# Antibody Fv variants against diphthamide biosynthesis protein 3

Target, diphthamide biosynthesis protein 3: MSVFHDEVEIEDFEYDEETETYSYPCPCGDRFLITREDLENGEDVATCPSCSLIIRVIYDQEQFVCGEVVSAPTSKELVKC

Starting Fv, numbered sequentially along each chain: VH: QVQLQESGPGLVAPSQSLSITCTVSGFSHGIRRMNWVRQPPGKGLEWLGMIYSDGDTLYNSALKSRLSISKDNSKSQVFLKMNSLHTDDTARYYCARTRHGFLGYWGQGTTLTVSS VL: DIVLTQSPASLSASVGETVTITCRASGNINNLLAWYQQKQGKSPQLLVYSASNLADGVPSRFSGSGSGTQYSLKINSLQPEDFGSYYCQHGYGGLSTFGGGTKLEIK

Modelled complex:
């Protein structure tokens, strides 16, 4: 409780493809941030650049780890999980 | 599809305790953030409390001393317990799952009548 | 604690009209506000989240707006299925509170 302000599912974040960053509204008026790379590395904490609040990010790590396991260089097929 | 279904005793005497179960189906993870809301007949919505995925809880401050929320991930169930019932606790009780930080999925609700 | 004041408490309108319902917060809530529709005898349904985003499947005739302490739900070209009760809600760190509701009736 006192460590995390809230918990939020990754499906509820807004995604910016240019920066590869997920964001979610913060009560302070700014946004909590976590990157795609952070999620792929198993991070589950999003932070706000303007305040000390943090939220826990709930997601299926297999979805991101499986996405990093790139099939053969020429494959355009769906990656098996 | 996520489905939520409440079940409870229907009729309870004053001063007794309430136990309502929310059964959750249609998702592949343990119980995620879940809320309880009630609505007295002809009145508005009142948030009662919630449980996080890790089991931590948060309650409406006016009712906190009488409420307990718990869950059983293996059964996909969330429980609401309320002690020391009054006739004013007569209401329809809903469980609701968070979506976009708000209550995106609702059960049909179950009616509790507190009457002697 | 944030208190939400909805107005009007009830409203009568005809099919095809445009109506606006308001929700005033006792302090700045930074767009952390949702709107719900509840038809007679049914569960509430999320319409708008984060002040202005439509939930999945909600017709575009619904729109949310506002900032700071003042928020509105607008319903263009009312349809028969739009009559019922509407609630605003604010959430903060898991805590939640509802407005008193607005009953929208057919004239």

All structures and binding outcomes here were computed, not measured.

## 1. Heavy-chain Arg32Tyr

Per the model, heavy-chain Arg32Tyr probably impaired recognition relative to the starting design, which remained the reference. Arginine, in CDR-H1, had formed salt bridges with target Glu9 and Glu11 and rested against target Ile58. The variant could not be placed reliably, but a rigid, bulky ring may have fitted this spot poorly.

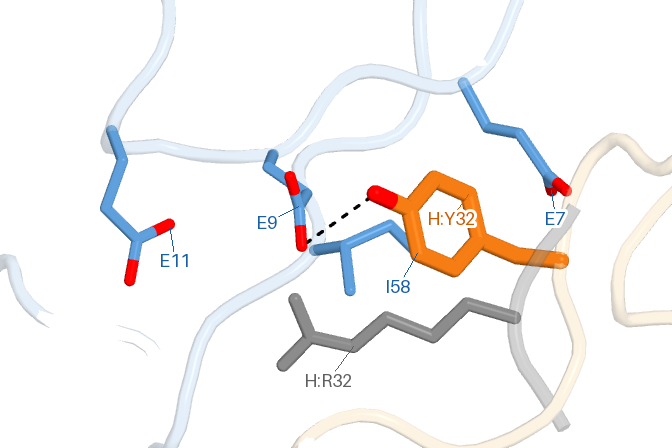
Heavy-chain Arg32Tyr, with the old side chain gray, the new one orange, and target Glu7, Glu9, Glu11 and Ile58 blue. These views use one predicted model apiece and draw its polar contacts as dashes; the description keeps to bonds found in a majority of the models.

## 2. Heavy-chain Asp56Thr/Thr98Lys

With heavy-chain Asp56Thr/Thr98Lys, the binder was predicted to grip about as tightly as the reference. In CDR-H3, lysine added a salt bridge to target Asp6, while CDR-H2 position 56 lost a glancing contact with target Met1. Heavy-chain Arg33 gained bridges to target Glu9 and Asp12, but heavy-chain Arg32 lost its bridge to Glu9, and a hydrogen bond to target Tyr24 disappeared. These changes apparently cancelled, and neither replacement was kept.

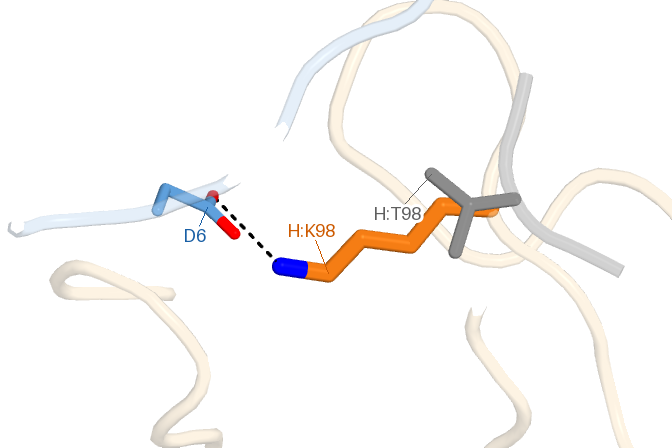
Heavy-chain Thr98Lys with target Asp6.

## 3. Heavy-chain Arg32Asn/Leu58Ile

Heavy-chain Arg32Asn/Leu58Ile was expected to make binding neither stronger nor weaker. Asparagine traded arginine's salt bridges for a hydrogen bond to target Glu9 and still met target Ile58. CDR-H2 position 58 let go of target Met1, while heavy-chain His29 picked up target Glu9 and Glu11, perhaps compensating. A charge at heavy-chain position 32 thus seemed dispensable. The reference stood.

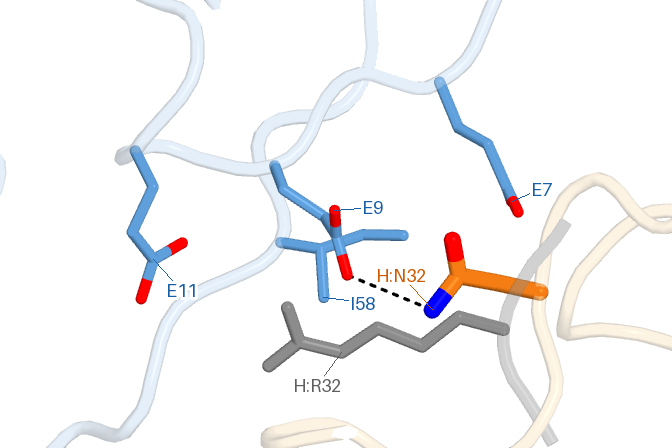
Heavy-chain Arg32Asn with target Glu7, Glu9, Glu11 and Ile58.

## 4. Heavy-chain Asp54Val/His100Met

The computed binding call for heavy-chain Asp54Val/His100Met was a large loss. The CDR-H2 aspartate had paired with target Arg56, despite lying near the like-charged target Glu7, and valine could not supply that charge. The CDR-H3 histidine had made a backbone hydrogen bond to target Asp12. No dependable pose emerged, and both replacements were dropped with their separate effects unresolved.

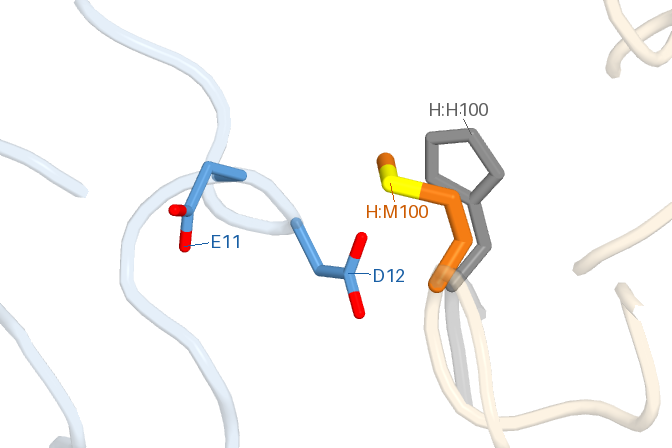
Heavy-chain His100Met laid onto the reference pose, with target Glu11 and Asp12.

## 5. Light-chain Asn30Tyr/Gly94Ser

Set against the reference, light-chain Asn30Tyr/Gly94Ser showed inferior predicted binding. The CDR-L1 asparagine had hydrogen-bonded to the backbone of target Pro27 and lain against target Gly29, whereas the CDR-L3 glycine had only grazed target Asp6. Tyrosine may have been too large for that close approach to the backbone, although the new geometry was uncertain. The pair was discarded.

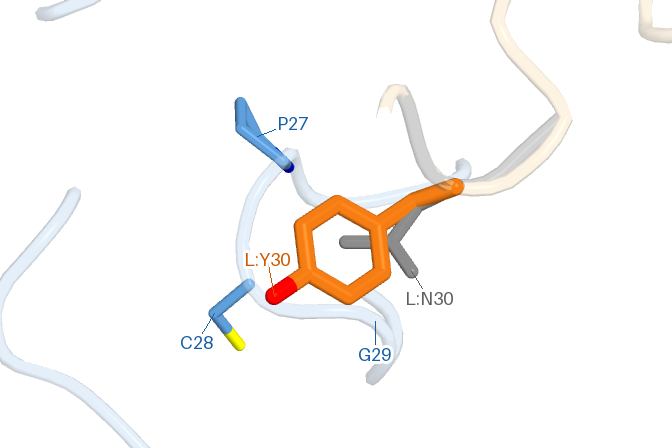
Light-chain Asn30Tyr with target Pro27, Cys28 and Gly29.

## 6. Heavy-chain Tyr52His/Ser53Pro

According to the model, heavy-chain Tyr52His/Ser53Pro probably impaired recognition severely. Both CDR-H2 residues had held target Glu7, tyrosine by packing and serine through backbone and side-chain hydrogen bonds. Proline has neither an amide hydrogen nor a hydroxyl, a plausible cause that the unsettled pose could not confirm. The reference was retained.

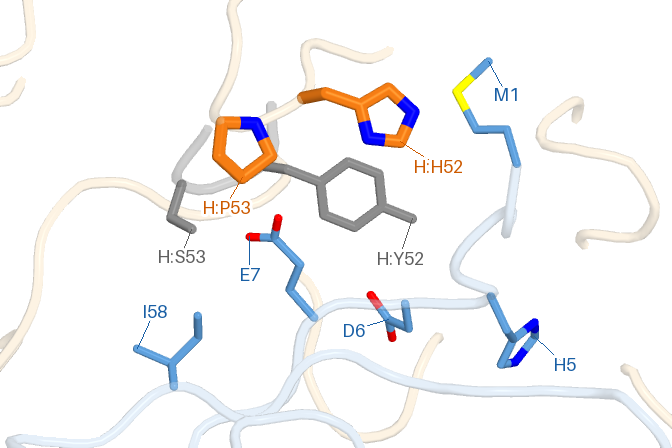
Heavy-chain Tyr52His/Ser53Pro with target Met1, His5, Asp6, Glu7 and Ile58.

## 7. Heavy-chain Tyr52Leu/light-chain Asn30Arg

Once heavy-chain Tyr52Leu/light-chain Asn30Arg was introduced, the modelled grip was far looser than the reference's. The replacements removed the aromatic ring beside target Glu7 and the small amide that had bonded to the target Pro27 backbone. The new contacts could not be established, and either change might have been responsible. Neither was carried forward.

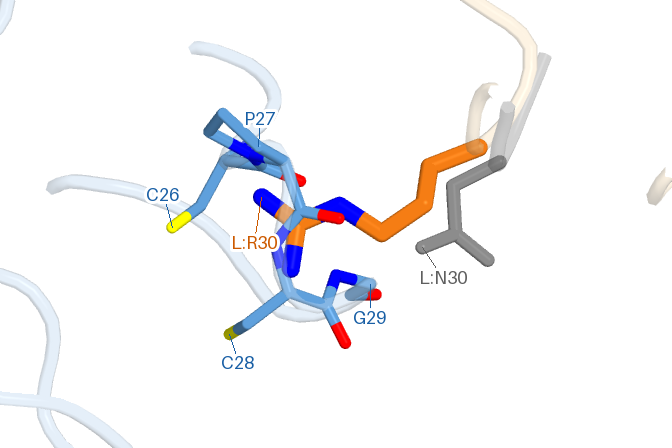
Light-chain Asn30Arg laid onto the reference pose, with target Cys26, Pro27, Cys28 and Gly29.

## 8. Heavy-chain Arg32Gly/Ser53Ala

The predicted effect of heavy-chain Arg32Gly/Ser53Ala was much weaker binding. Glycine left no side chain to meet target Glu9, Glu11 or Ile58, and alanine lacked the hydroxyl that had bonded to target Glu7. Added loop flexibility may also have hurt, but there was no trustworthy pose to inspect. The reference stayed.

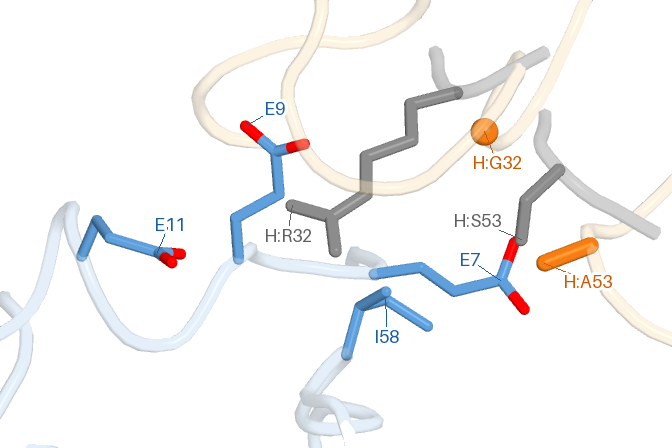
Heavy-chain Arg32Gly/Ser53Ala with target Glu7, Glu9, Glu11 and Ile58.

## 9. Heavy-chain His29Tyr/light-chain Gly91Asn

For heavy-chain His29Tyr/light-chain Gly91Asn, the binding prediction was a gain. The CDR-H1 histidine had merely brushed target Asp60. Tyrosine lay across target Glu9, Glu11, Ile58, Tyr59 and Asp60 and hydrogen-bonded to Glu11. The CDR-L3 asparagine only skimmed target His5, though its contribution was not isolated.

The pose also shifted. Heavy-chain Arg33 exchanged its salt bridge with target Asp6 for hydrogen bonds to target Phe4, His5 and Glu7. Heavy-chain Arg97 lost its bridge to target Glu9, and heavy-chain Asp54 escaped the like charge of target Glu7. This variant became the reference.

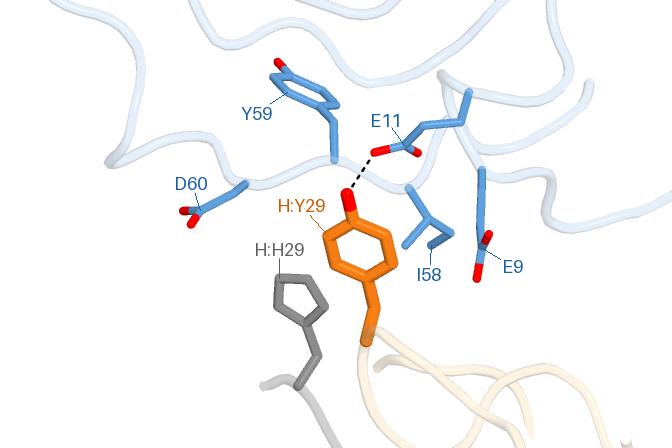
Heavy-chain His29Tyr with target Glu9, Glu11, Ile58, Tyr59 and Asp60.

## 10. Heavy-chain Arg33His

Per the model, heavy-chain Arg33His probably enhanced recognition greatly. This CDR-H1 position gave up its hydrogen bonds to the backbone of target Phe4 and His5, kept its backbone bond to target Glu7, and now nestled against target Phe4 and Asp6 as well as Glu7. A compact ring apparently suited this stretch better than a long cation, despite the nearby acids. The replacement joined the reference.

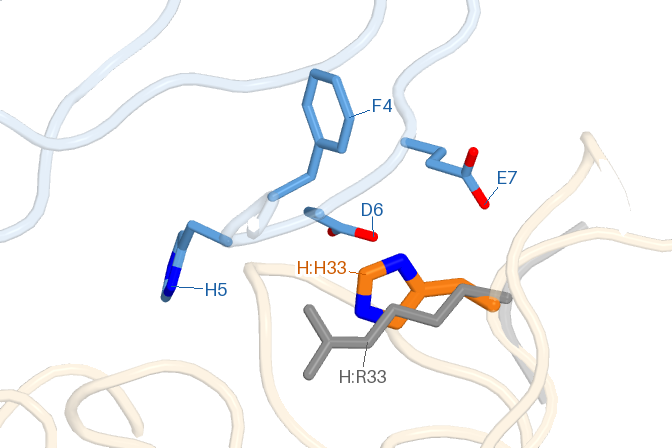
Heavy-chain Arg33His with target Phe4, His5, Asp6 and Glu7.

## 11. Heavy-chain Met34Val

With heavy-chain Met34Val, the binder was expected to hold the target about as tightly as the reference did. Neither side chain at this CDR-H1 position engaged the target consistently. Nearby adjustments, including a hydrogen bond from heavy-chain Arg32 to the target Glu7 backbone, brought no evident benefit. Methionine was retained.

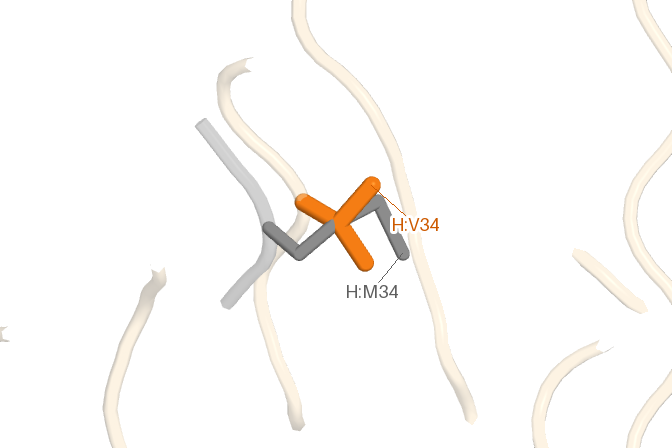
Heavy-chain Met34Val, with no target residue near enough to draw.

## 12. Heavy-chain Asp54Glu

The expected result of heavy-chain Asp54Glu was far weaker binding. Aspartate had sat against target Arg56 in a salt bridge. Glutamate preserved the charge but added a methylene, and the complex could no longer be modelled with confidence. This suggested that side-chain reach mattered here and charge alone was insufficient. Aspartate stayed.

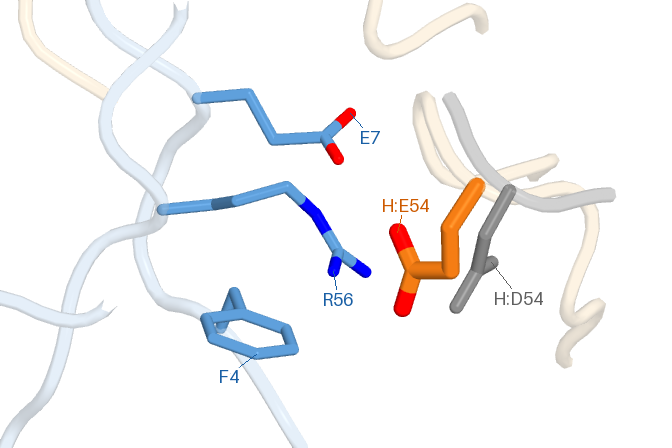
Heavy-chain Asp54Glu laid onto the reference pose, with target Phe4, Glu7 and Arg56.

## 13. Heavy-chain Arg32Ser/light-chain Asn31Gly

Compared with the reference, heavy-chain Arg32Ser/light-chain Asn31Gly had superior computed binding. Serine gave up the salt bridge to target Glu9 but stayed against target Glu7 and Ile58. The CDR-L1 replacement removed a faint contact with target Pro27.

Heavy-chain Ser28 gained a backbone hydrogen bond to target Glu9, and heavy-chain His33 gained a bond to the target Glu7 backbone, while heavy-chain Thr98 lost its bond to target Asp6. Smaller side chains may have let the loops settle more snugly, though neither replacement could be credited alone. Both entered the reference.

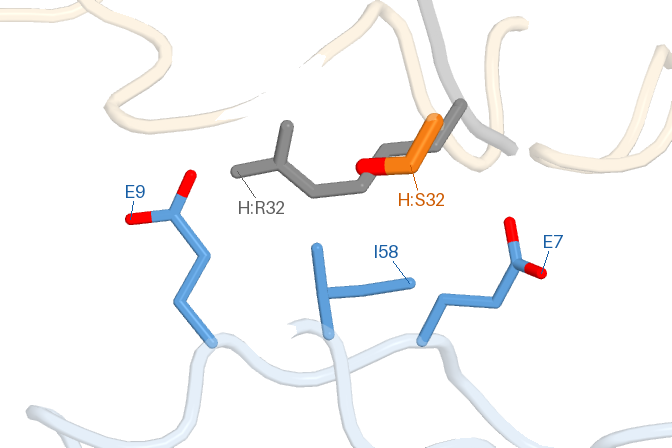
Heavy-chain Arg32Ser with target Glu7, Glu9 and Ile58.

## 14. Heavy-chain Tyr29His

In the model, heavy-chain Tyr29His probably damaged recognition badly. The reversion removed the phenol that had spanned target Glu9, Glu11 and Ile58 through Asp60, and left the pose uncertain. As a lone replacement, it showed that the reference depended on this tyrosine, perhaps for both its reach and its hydrogen bond to target Glu11. It was not adopted.

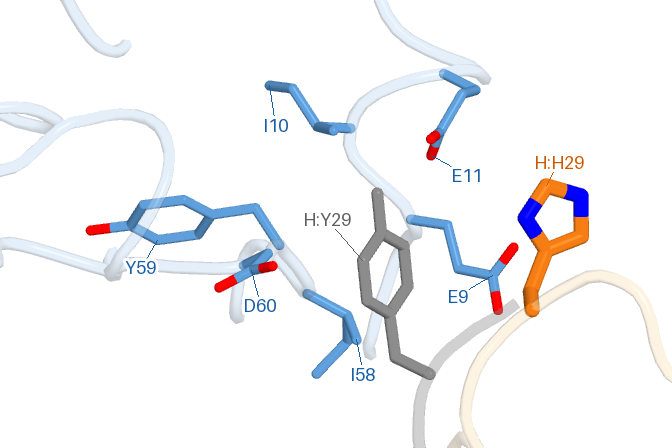
Heavy-chain Tyr29His laid onto the reference pose, with target Glu9 to Glu11 and Ile58 to Asp60.

## 15. Heavy-chain Tyr29Phe/Asp56Ser

Once heavy-chain Tyr29Phe/Asp56Ser was made, the predicted grip was much looser than the reference's. Phenylalanine kept the ring but lacked the hydroxyl for target Glu11, while serine replaced an aspartate that had leaned on target Met1. The missing hydroxyl was a reasonable suspect, but the paired change and an unreliable pose left that unproven. The reference was unchanged.

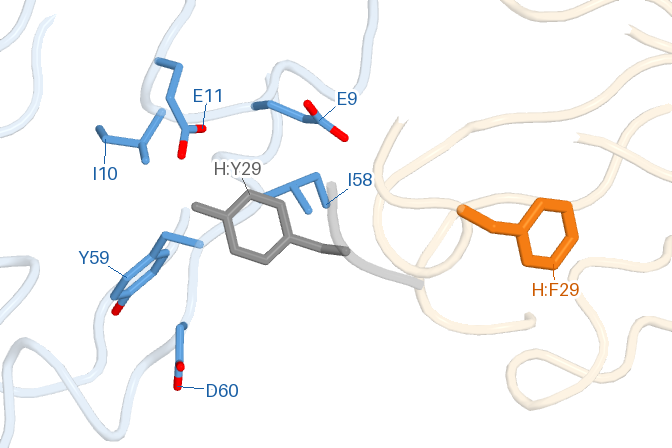
Heavy-chain Tyr29Phe laid onto the reference pose, with target Glu9 to Glu11 and Ile58 to Asp60.

## Final design

Variant 13 was the best overall, with far better predicted binding than the start and a confidently modelled interface. It carried heavy-chain His29Tyr/Arg32Ser/Arg33His and light-chain Asn31Gly/Gly91Asn.

Final sequence: VH: QVQLQESGPGLVAPSQSLSITCTVSGFSYGISHMNWVRQPPGKGLEWLGMIYSDGDTLYNSALKSRLSISKDNSKSQVFLKMNSLHTDDTARYYCARTRHGFLGYWGQGTTLTVSS VL: DIVLTQSPASLSASVGETVTITCRASGNINGLLAWYQQKQGKSPQLLVYSASNLADGVPSRFSGSGSGTQYSLKINSLQPEDFGSYYCQHNYGGLSTFGGGTKLEIK

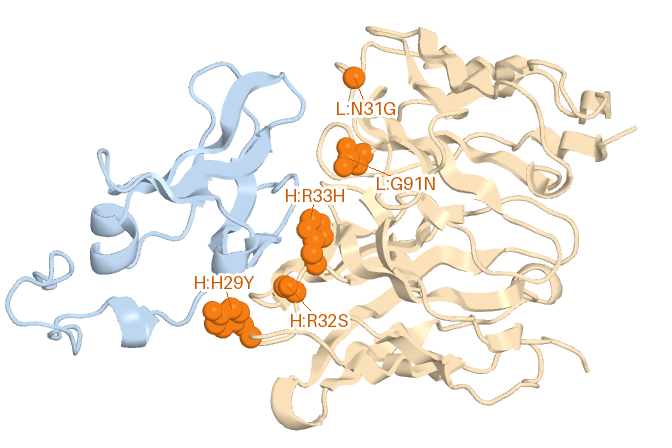
The final complex, with the target pale blue, the binder pale orange, and side chains that differ from the start as orange spheres.

## What the predictions favored

Although the site was acidic, the predictions favored close fit and hydrogen bonding over added positive charge. In heavy-chain CDR-H1, that meant tyrosine at 29 reaching target Glu11 and Ile58 through Asp60, a small polar residue such as serine at 32, and histidine at 33 against target Asp6 and Glu7. In heavy-chain CDR-H2, it meant a short aspartate at 54 for target Arg56, and probably tyrosine at 52 and serine at 53 for target Glu7, although those two were changed only in paired replacements.

Heavy-chain Arg97 and Arg99, never varied, supplied salt bridges to target Asp6 and Asp12, while light-chain Leu32 and Ser50 covered target Pro27.

The predictions argued against lengthening heavy-chain Asp54, replacing heavy-chain Tyr29, or putting tyrosine at heavy-chain 32. On paired evidence alone, they also disfavored removing the heavy-chain Ser53 hydroxyl and placing large side chains at light-chain 30.